User: The target is the minor tail protein from Samistivirus.

Target sequence: MGVRVKIYFRGRDNSLDAYILDTTPDAINTAWNDAVYSEQEVFNLTDQTGTRLAITVKNVDMLVTVKWNGI

Starting minibinder: GLPRILRLSFPYPNRGKARIAILEVVAEDADPKNEDKPAKITLYYVKDGEPRTANFLSIRAIRRAVERHPDELVLD

Here is the predicted structure of the unmutated complex.
């Protein structure tokens, strides 16, 4: 069970897609909103390969979450 | 927030666009008269038969997303 996170940055047409294992869309949405509420500069994700993604919050136009089966 | 199901206005016609069905919009601190005001805006929708959630930081971010990322947000 996992999540496909599509991150659309200001000024760019294509999303950065991250595939996260062992989580849900609601968990990612909560973590994102917590980062925003706490005024964090960076939102961190760890993808299915173990790669850490550091996303500058203010550069994000839209963050999309959708269920991904984690194959 | 009180209203749970709203339709977003898109500048594009129905034909040839990605098709979404909006289930609910939840907005906190959003001000239609100050679109740059920081806000917490969550769109719950269905695209291609899959439930999705989009998270925005302001009304202005929604307008940018509709214009720049129509493949994700365009209503049919």

Reply: All structures and binding outcomes here are computed predictions, not measurements.

User: How does changing proline 38 to glutamine in a loop, and lysine 40 to arginine on strand 3, alter the binder's recognition of the target?

Reply: Predicted recognition improves. Pro38 has no steady contact, whereas Gln38 rests against target Val36. Lys40 touches only target Asn33, while Arg40 also reaches Val36 and Tyr37 on that helix, perhaps helped by its broad, flat tip. Binder Thr42 and Asn55 gain hydrogen bonds to target Asn33. Neither mutation can be credited alone, and both enter the working design.

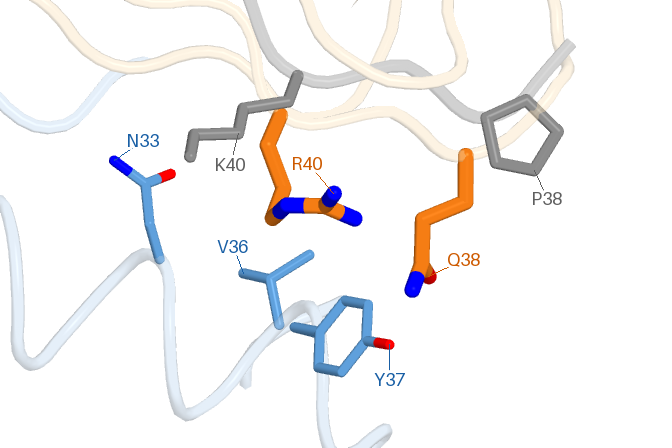
Proline 38 to glutamine and lysine 40 to arginine, with old side chains gray, new ones orange, and target Asn33, Val36 and Tyr37 blue. In every panel, a dashed line is a polar contact in that particular model; some don't hold up in repeat predictions, and the text doesn't count them.

User: What would you expect from asparagine 55 to phenylalanine, on strand 4?

Reply: Expect roughly unchanged binding. The asparagine side chain hydrogen-bonds to the target's Asn29, Asn33 and Leu63 backbone. Phenylalanine lies against those residues instead, keeping the contact with target Trp32 and the backbone pairing with Leu63. Packing may compensate for the lost bonds. Asn55 stays.

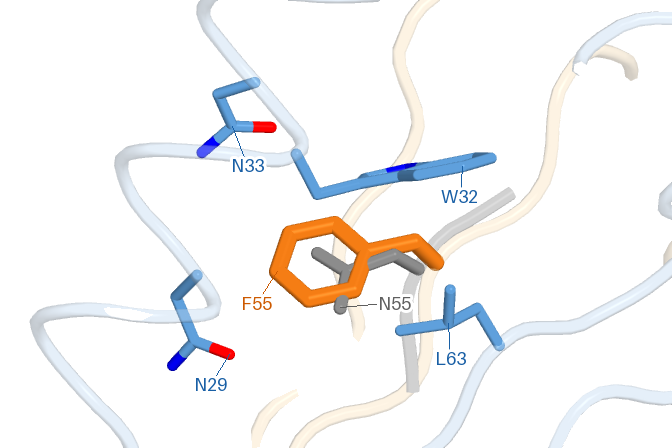
Asparagine 55 to phenylalanine, with target Asn29, Trp32, Asn33 and Leu63.

User: Would arginine 40 to methionine, plus arginine 52 to glutamate on strand 4, tighten or loosen the grip?

Reply: Loosen it, the predictions say. Met40 still meets target Asn33, Val36 and Tyr37, while Glu52 still touches target Val66 and removes a like charge near Arg4. However, binder Gln38, Thr42 and Glu50 lose their respective contacts with target Val36, Asn33 and Val66, which may outweigh the better charge match. Neither mutation is kept.

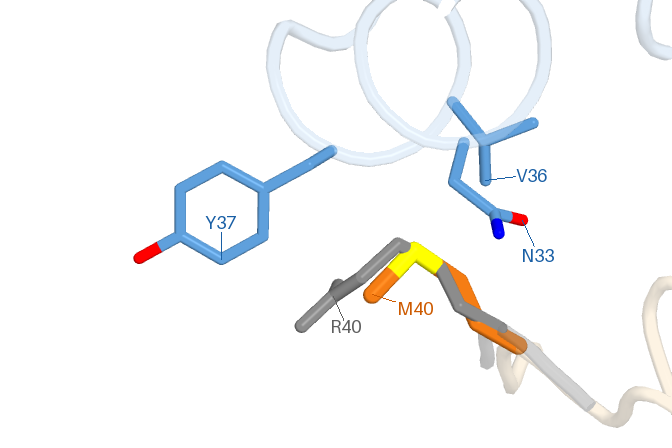
Arginine 40 to methionine, with target Asn33, Val36 and Tyr37.

User: How does leucine 57 to lysine, in the loop after strand 4, alter recognition?

Reply: Recognition improves greatly in the model. Leucine sits against target Trp32, Val36, Val57 and Lys58. Lysine keeps the Val36 contact and hydrogen-bonds to the target backbone at Val57, Lys58 and Val60. Its charged tip probably suits the carbonyl oxygens exposed where that short helix ends. Binder Asp29 and the backbone of Arg40 also gain hydrogen bonds to target Tyr37. Lys57 joins the working design.

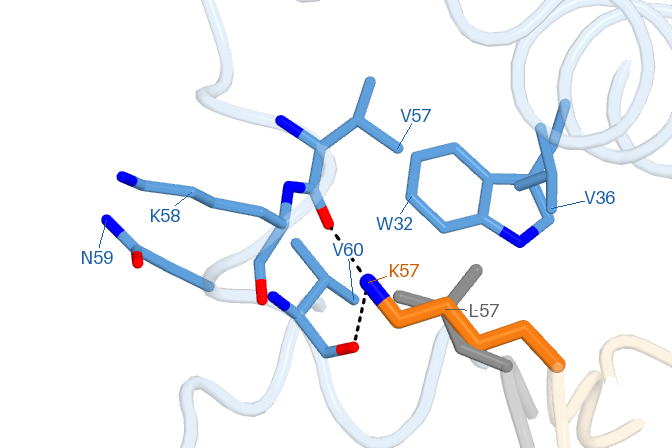
Leucine 57 to lysine, with target Trp32, Val36, Val57, Lys58, Asn59 and Val60.

User: What would you expect from aspartate 29 to methionine, in a binder loop?

Reply: Expect much weaker binding. Asp29 hydrogen-bonds to target Tyr37, whereas methionine finds no lasting partner. The binder shifts on the target, its Arg40 backbone loses the bond to Tyr37, and its Lys57 leaves target Val36. This suggests that the carboxylate helps anchor the region, and Asp29 stays.

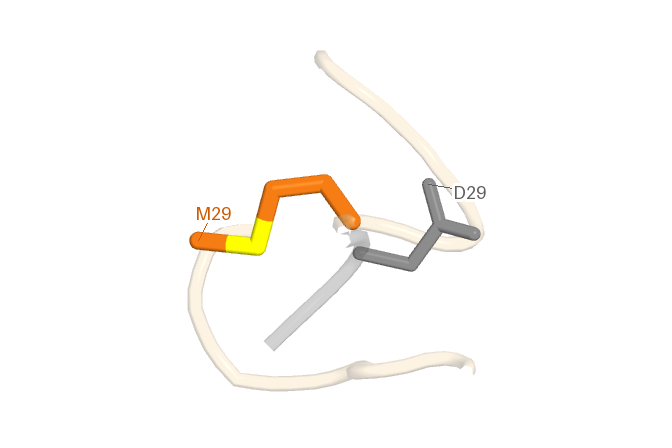
Aspartate 29 to methionine, with the old binder overlaid on the new pose and no target residue near enough to draw.

User: Would aspartate 29 to leucine with arginine 52 to asparagine tighten or loosen the grip?

Reply: Loosen it considerably, by prediction. Leu29 touches target Tyr37 but cannot hydrogen-bond through its side chain. Asn52 keeps the contacts with target Val64 and Val66 while removing a positive charge near Arg4 and Lys6. Given the previous variant, losing Asp29 is the likelier cause. Both mutations are dropped.

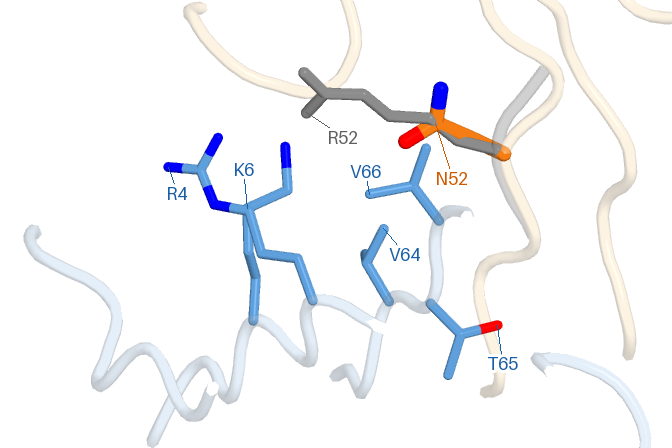
Arginine 52 to asparagine, with target Arg4, Lys6, Val64, Thr65 and Val66.

User: How does glutamate 28 to arginine, on strand 2, affect recognition?

Reply: Predicted recognition is essentially unchanged. Glu28 only grazes target Tyr37, and arginine makes no consistent contact, so the position seems too peripheral for a charge reversal to matter. The working design keeps Glu28.

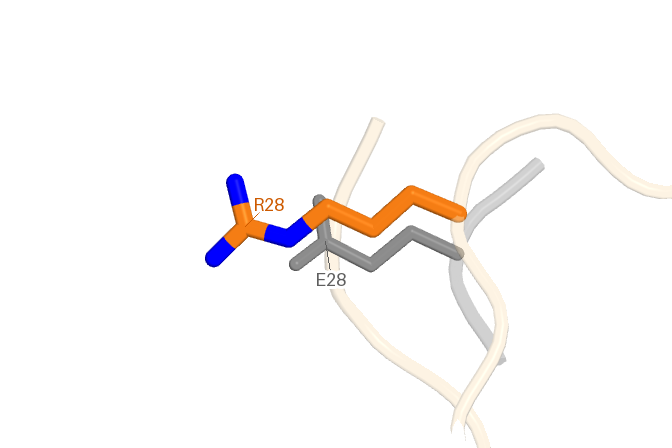
Glutamate 28 to arginine, with no target residue close enough to show.

User: What would you expect from asparagine 55 to glutamine, together with histidine 69 to tyrosine in the loop after the binder's helix?

Reply: Expect about the same binding. Gln55 keeps the hydrogen bond to target Asn33 and the backbone pairing, but loses the side-chain bonds to Asn29 and Leu63. Like histidine, Tyr69 touches target Tyr8, Asp13 and Met62, and it adds contact with Arg12 and hydrogen bonds to the Phe9 and Arg12 backbones. Gains and losses may cancel, or both may be minor. Neither mutation is adopted.

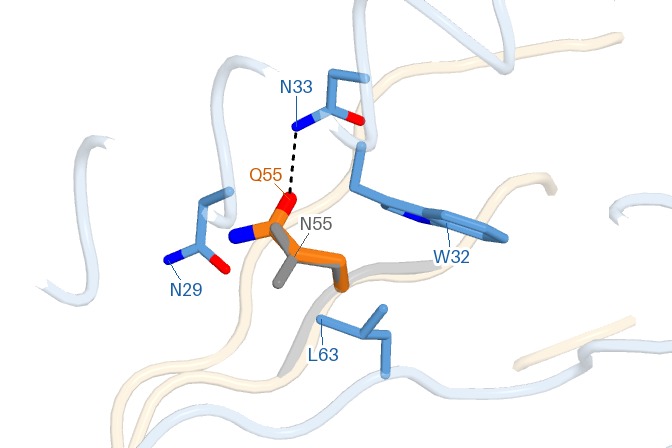
Asparagine 55 to glutamine, with target Asn29, Trp32, Asn33 and Leu63.

User: Would arginine 52 to valine tighten or loosen the grip?

Reply: Neither, according to the model. Valine keeps the contact with target Val66, gives up Val64, and removes the like charge beside target Arg4 and Lys6. Binder Lys47 now approaches Lys6, possibly offsetting that relief. Arg52 appears replaceable, but it stays.

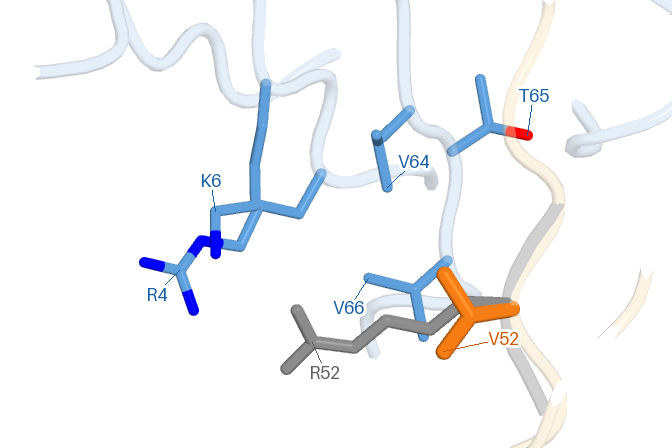
Arginine 52 to valine, with target Arg4, Lys6, Val64, Thr65 and Val66.

User: How does arginine 52 to alanine, combined with arginine 68 to alanine in the helix, alter recognition?

Reply: Predicted recognition worsens sharply. Ala52 only brushes the target strand from Val64 to Val66. Arg68 lies along target Gly11 and Arg12 and forms a salt bridge with Asp13, while alanine hardly reaches that loop. Since position 52 tolerates valine, losing Arg68 is the stronger suspect, though reduced packing at 52 may contribute. Both arginines remain.

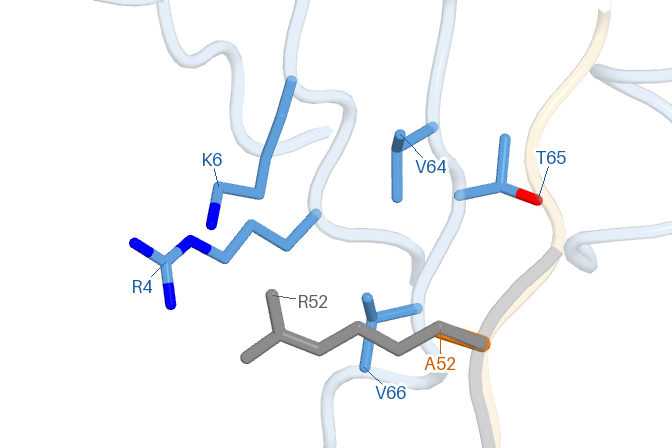
Arginine 52 to alanine, with target Arg4, Lys6, Val64, Thr65 and Val66.

User: What would you expect if lysine 57 to valine were applied?

Reply: Expect far weaker binding. Valine touches target Trp32 but has no way to reproduce lysine's hydrogen bonds to the target backbone at Val57, Lys58 and Val60. The bonds from binder Asp29 and Arg40 to target Tyr37 also disappear. Leucine lacks this network too, which suggests that it depends on the long, charged side chain. Lys57 stays.

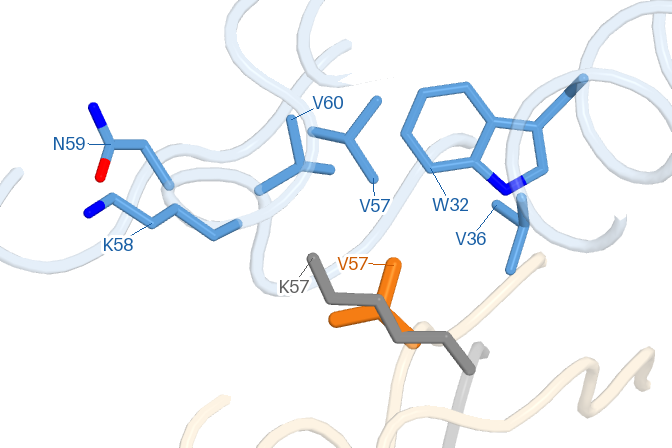
Lysine 57 to valine, with target Trp32, Val36, Val57, Lys58, Asn59 and Val60.

User: Would arginine 40 to serine tighten or loosen the grip?

Reply: Loosen it markedly, in the prediction. Serine retains both the backbone hydrogen bond and the packing with target Tyr37, but no longer reaches Asn33. Coverage of that target helix probably matters, although one lost contact hardly explains so large a drop. The working design keeps Arg40.

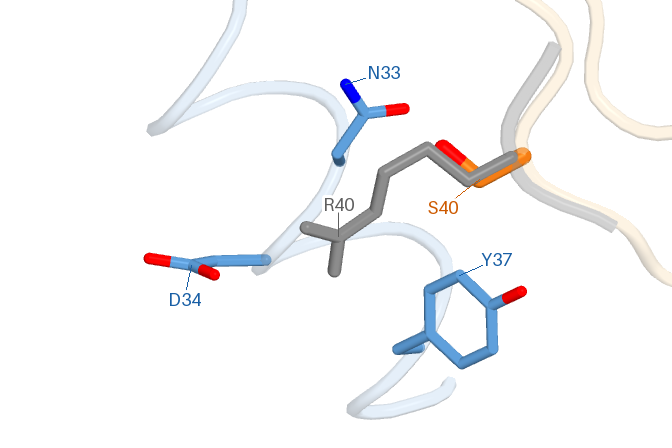
Arginine 40 to serine, with target Asn33, Asp34 and Tyr37.

User: How does leucine 73 to glutamate, in the loop near the binder's C-terminus, alter recognition?

Reply: Modelled recognition becomes much worse. Leu73 rests on target Met62, whereas glutamate meets Tyr8 instead, and binder His69 loses its Met62 contact as well. A carboxylate is costly to bury, so it is probably a poor cover for this hydrophobic patch. Leu73 stays.

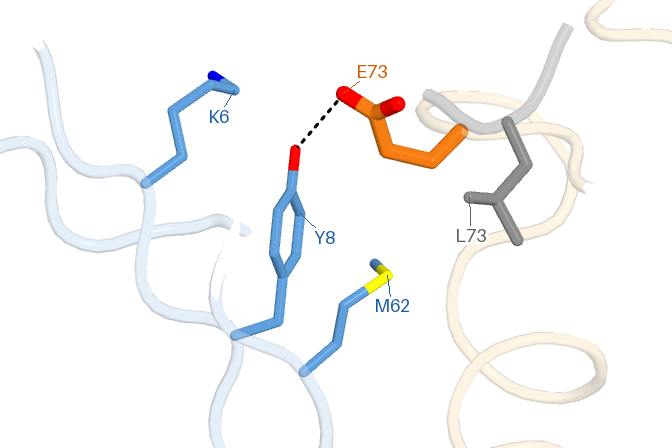
Leucine 73 to glutamate, with target Lys6, Tyr8 and Met62.

User: What would you expect from alanine 39 to leucine, in the loop before strand 3?

Reply: Expect substantially weaker binding. Ala39 only skims target Tyr37, and leucine makes no stable target contact. Yet binder Asp29 and the Arg40 backbone both lose their hydrogen bonds to Tyr37, so the added bulk may disturb how the neighbouring residues sit. The mutation is discarded.

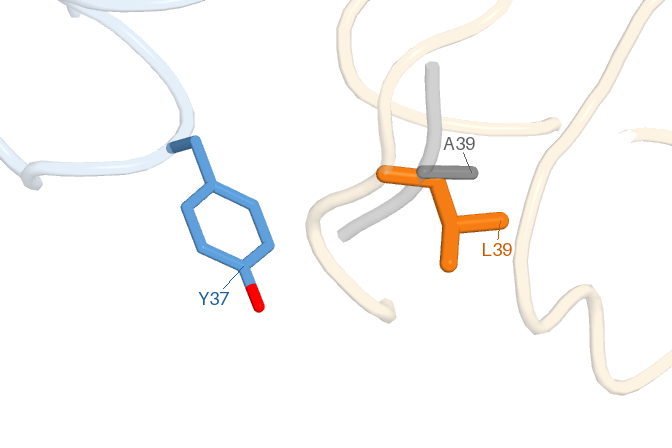
Alanine 39 to leucine, with target Tyr37.

User: Would alanine 39 to phenylalanine tighten or loosen the grip?

Reply: Loosen it greatly, the model suggests. Phenylalanine trades a faint contact with target Tyr37 for a faint one with Val36. The same hydrogen bonds to Tyr37 vanish, and binder Gln38 comes off target Val36. Both larger residues give this pattern at Tyr37, implying that the loop needs a small side chain. Ala39 stays.

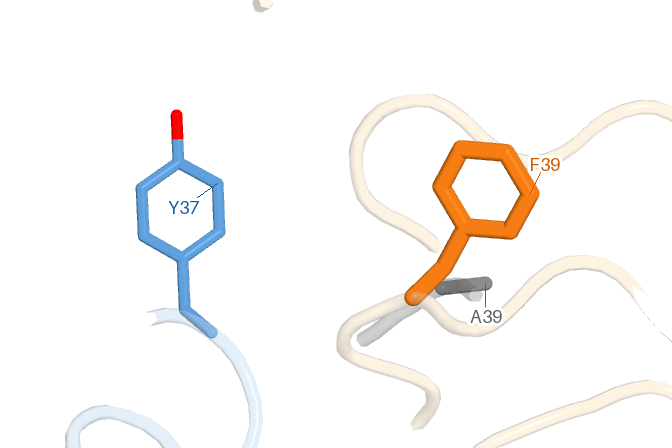
Alanine 39 to phenylalanine, with target Tyr37.

User: How does asparagine 55 to leucine, with arginine 64 to proline in the helix, alter recognition?

Reply: Recognition is predicted to worsen. Leu55 still touches target Asn29 and Trp32 and pairs with the Leu63 backbone, but loses the side-chain hydrogen bonds. Pro64 gives up arginine's salt bridge to target Asp61 and its contact with Arg10, and proline can distort a helix. Since position 55 tolerates phenylalanine, the proline is the likelier cause, though it is not tested alone. Neither mutation is kept.

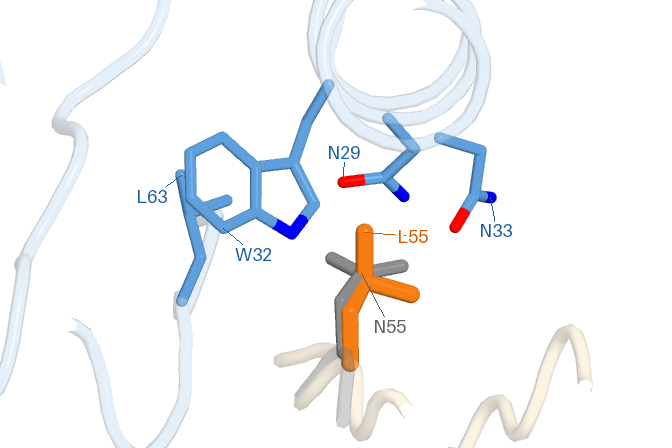
Asparagine 55 to leucine, with target Asn29, Trp32, Asn33 and Leu63.

User: Which design comes out best, and what does this target want from a binder?

Reply: The best combines proline 38 to glutamine, lysine 40 to arginine and leucine 57 to lysine. It is predicted to bind far better than the starting design, with a confidently modelled interface.

Final sequence: GLPRILRLSFPYPNRGKARIAILEVVAEDADPKNEDKQARITLYYVKDGEPRTANFKSIRAIRRAVERHPDELVLD

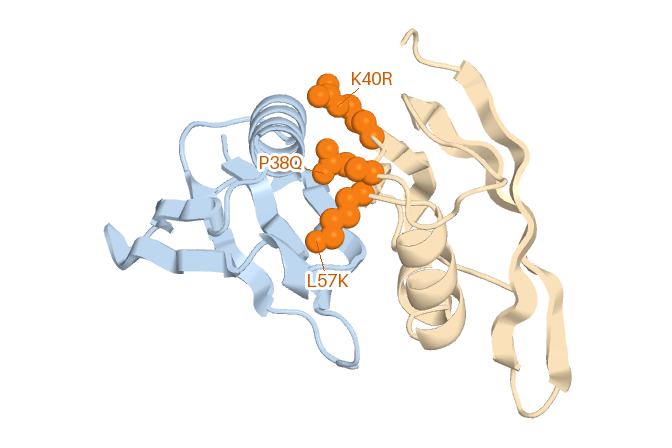
The whole final complex, with the target pale blue, the binder pale orange, and side chains that differ from the start as orange spheres.

The predictions favor a binder strand that pairs, through the backbones of positions 53 and 55, with target Thr65 and Leu63. Beside it, binder Ala54, Phe56, Ala65, His69 and Leu73 give target Met62 a largely hydrophobic cover.

Around that core, they favor lysine at binder position 57 to bond with the target backbone, and aspartate at 29 to bond with target Tyr37, supported by a small residue at 39 and a long arginine at 40. Salt bridges from binder Arg64 and Arg68 to target Asp61 and Asp13 also look worth keeping, though that evidence comes from paired mutations.

Binder positions 28, 52 and 55 accept some substitutions without predicted gain. The changes to avoid, on these predictions, are hydrophobic residues at 29 or 57, bulk at 39, a short side chain at 40, a negative charge at 73 and, probably, proline at 64.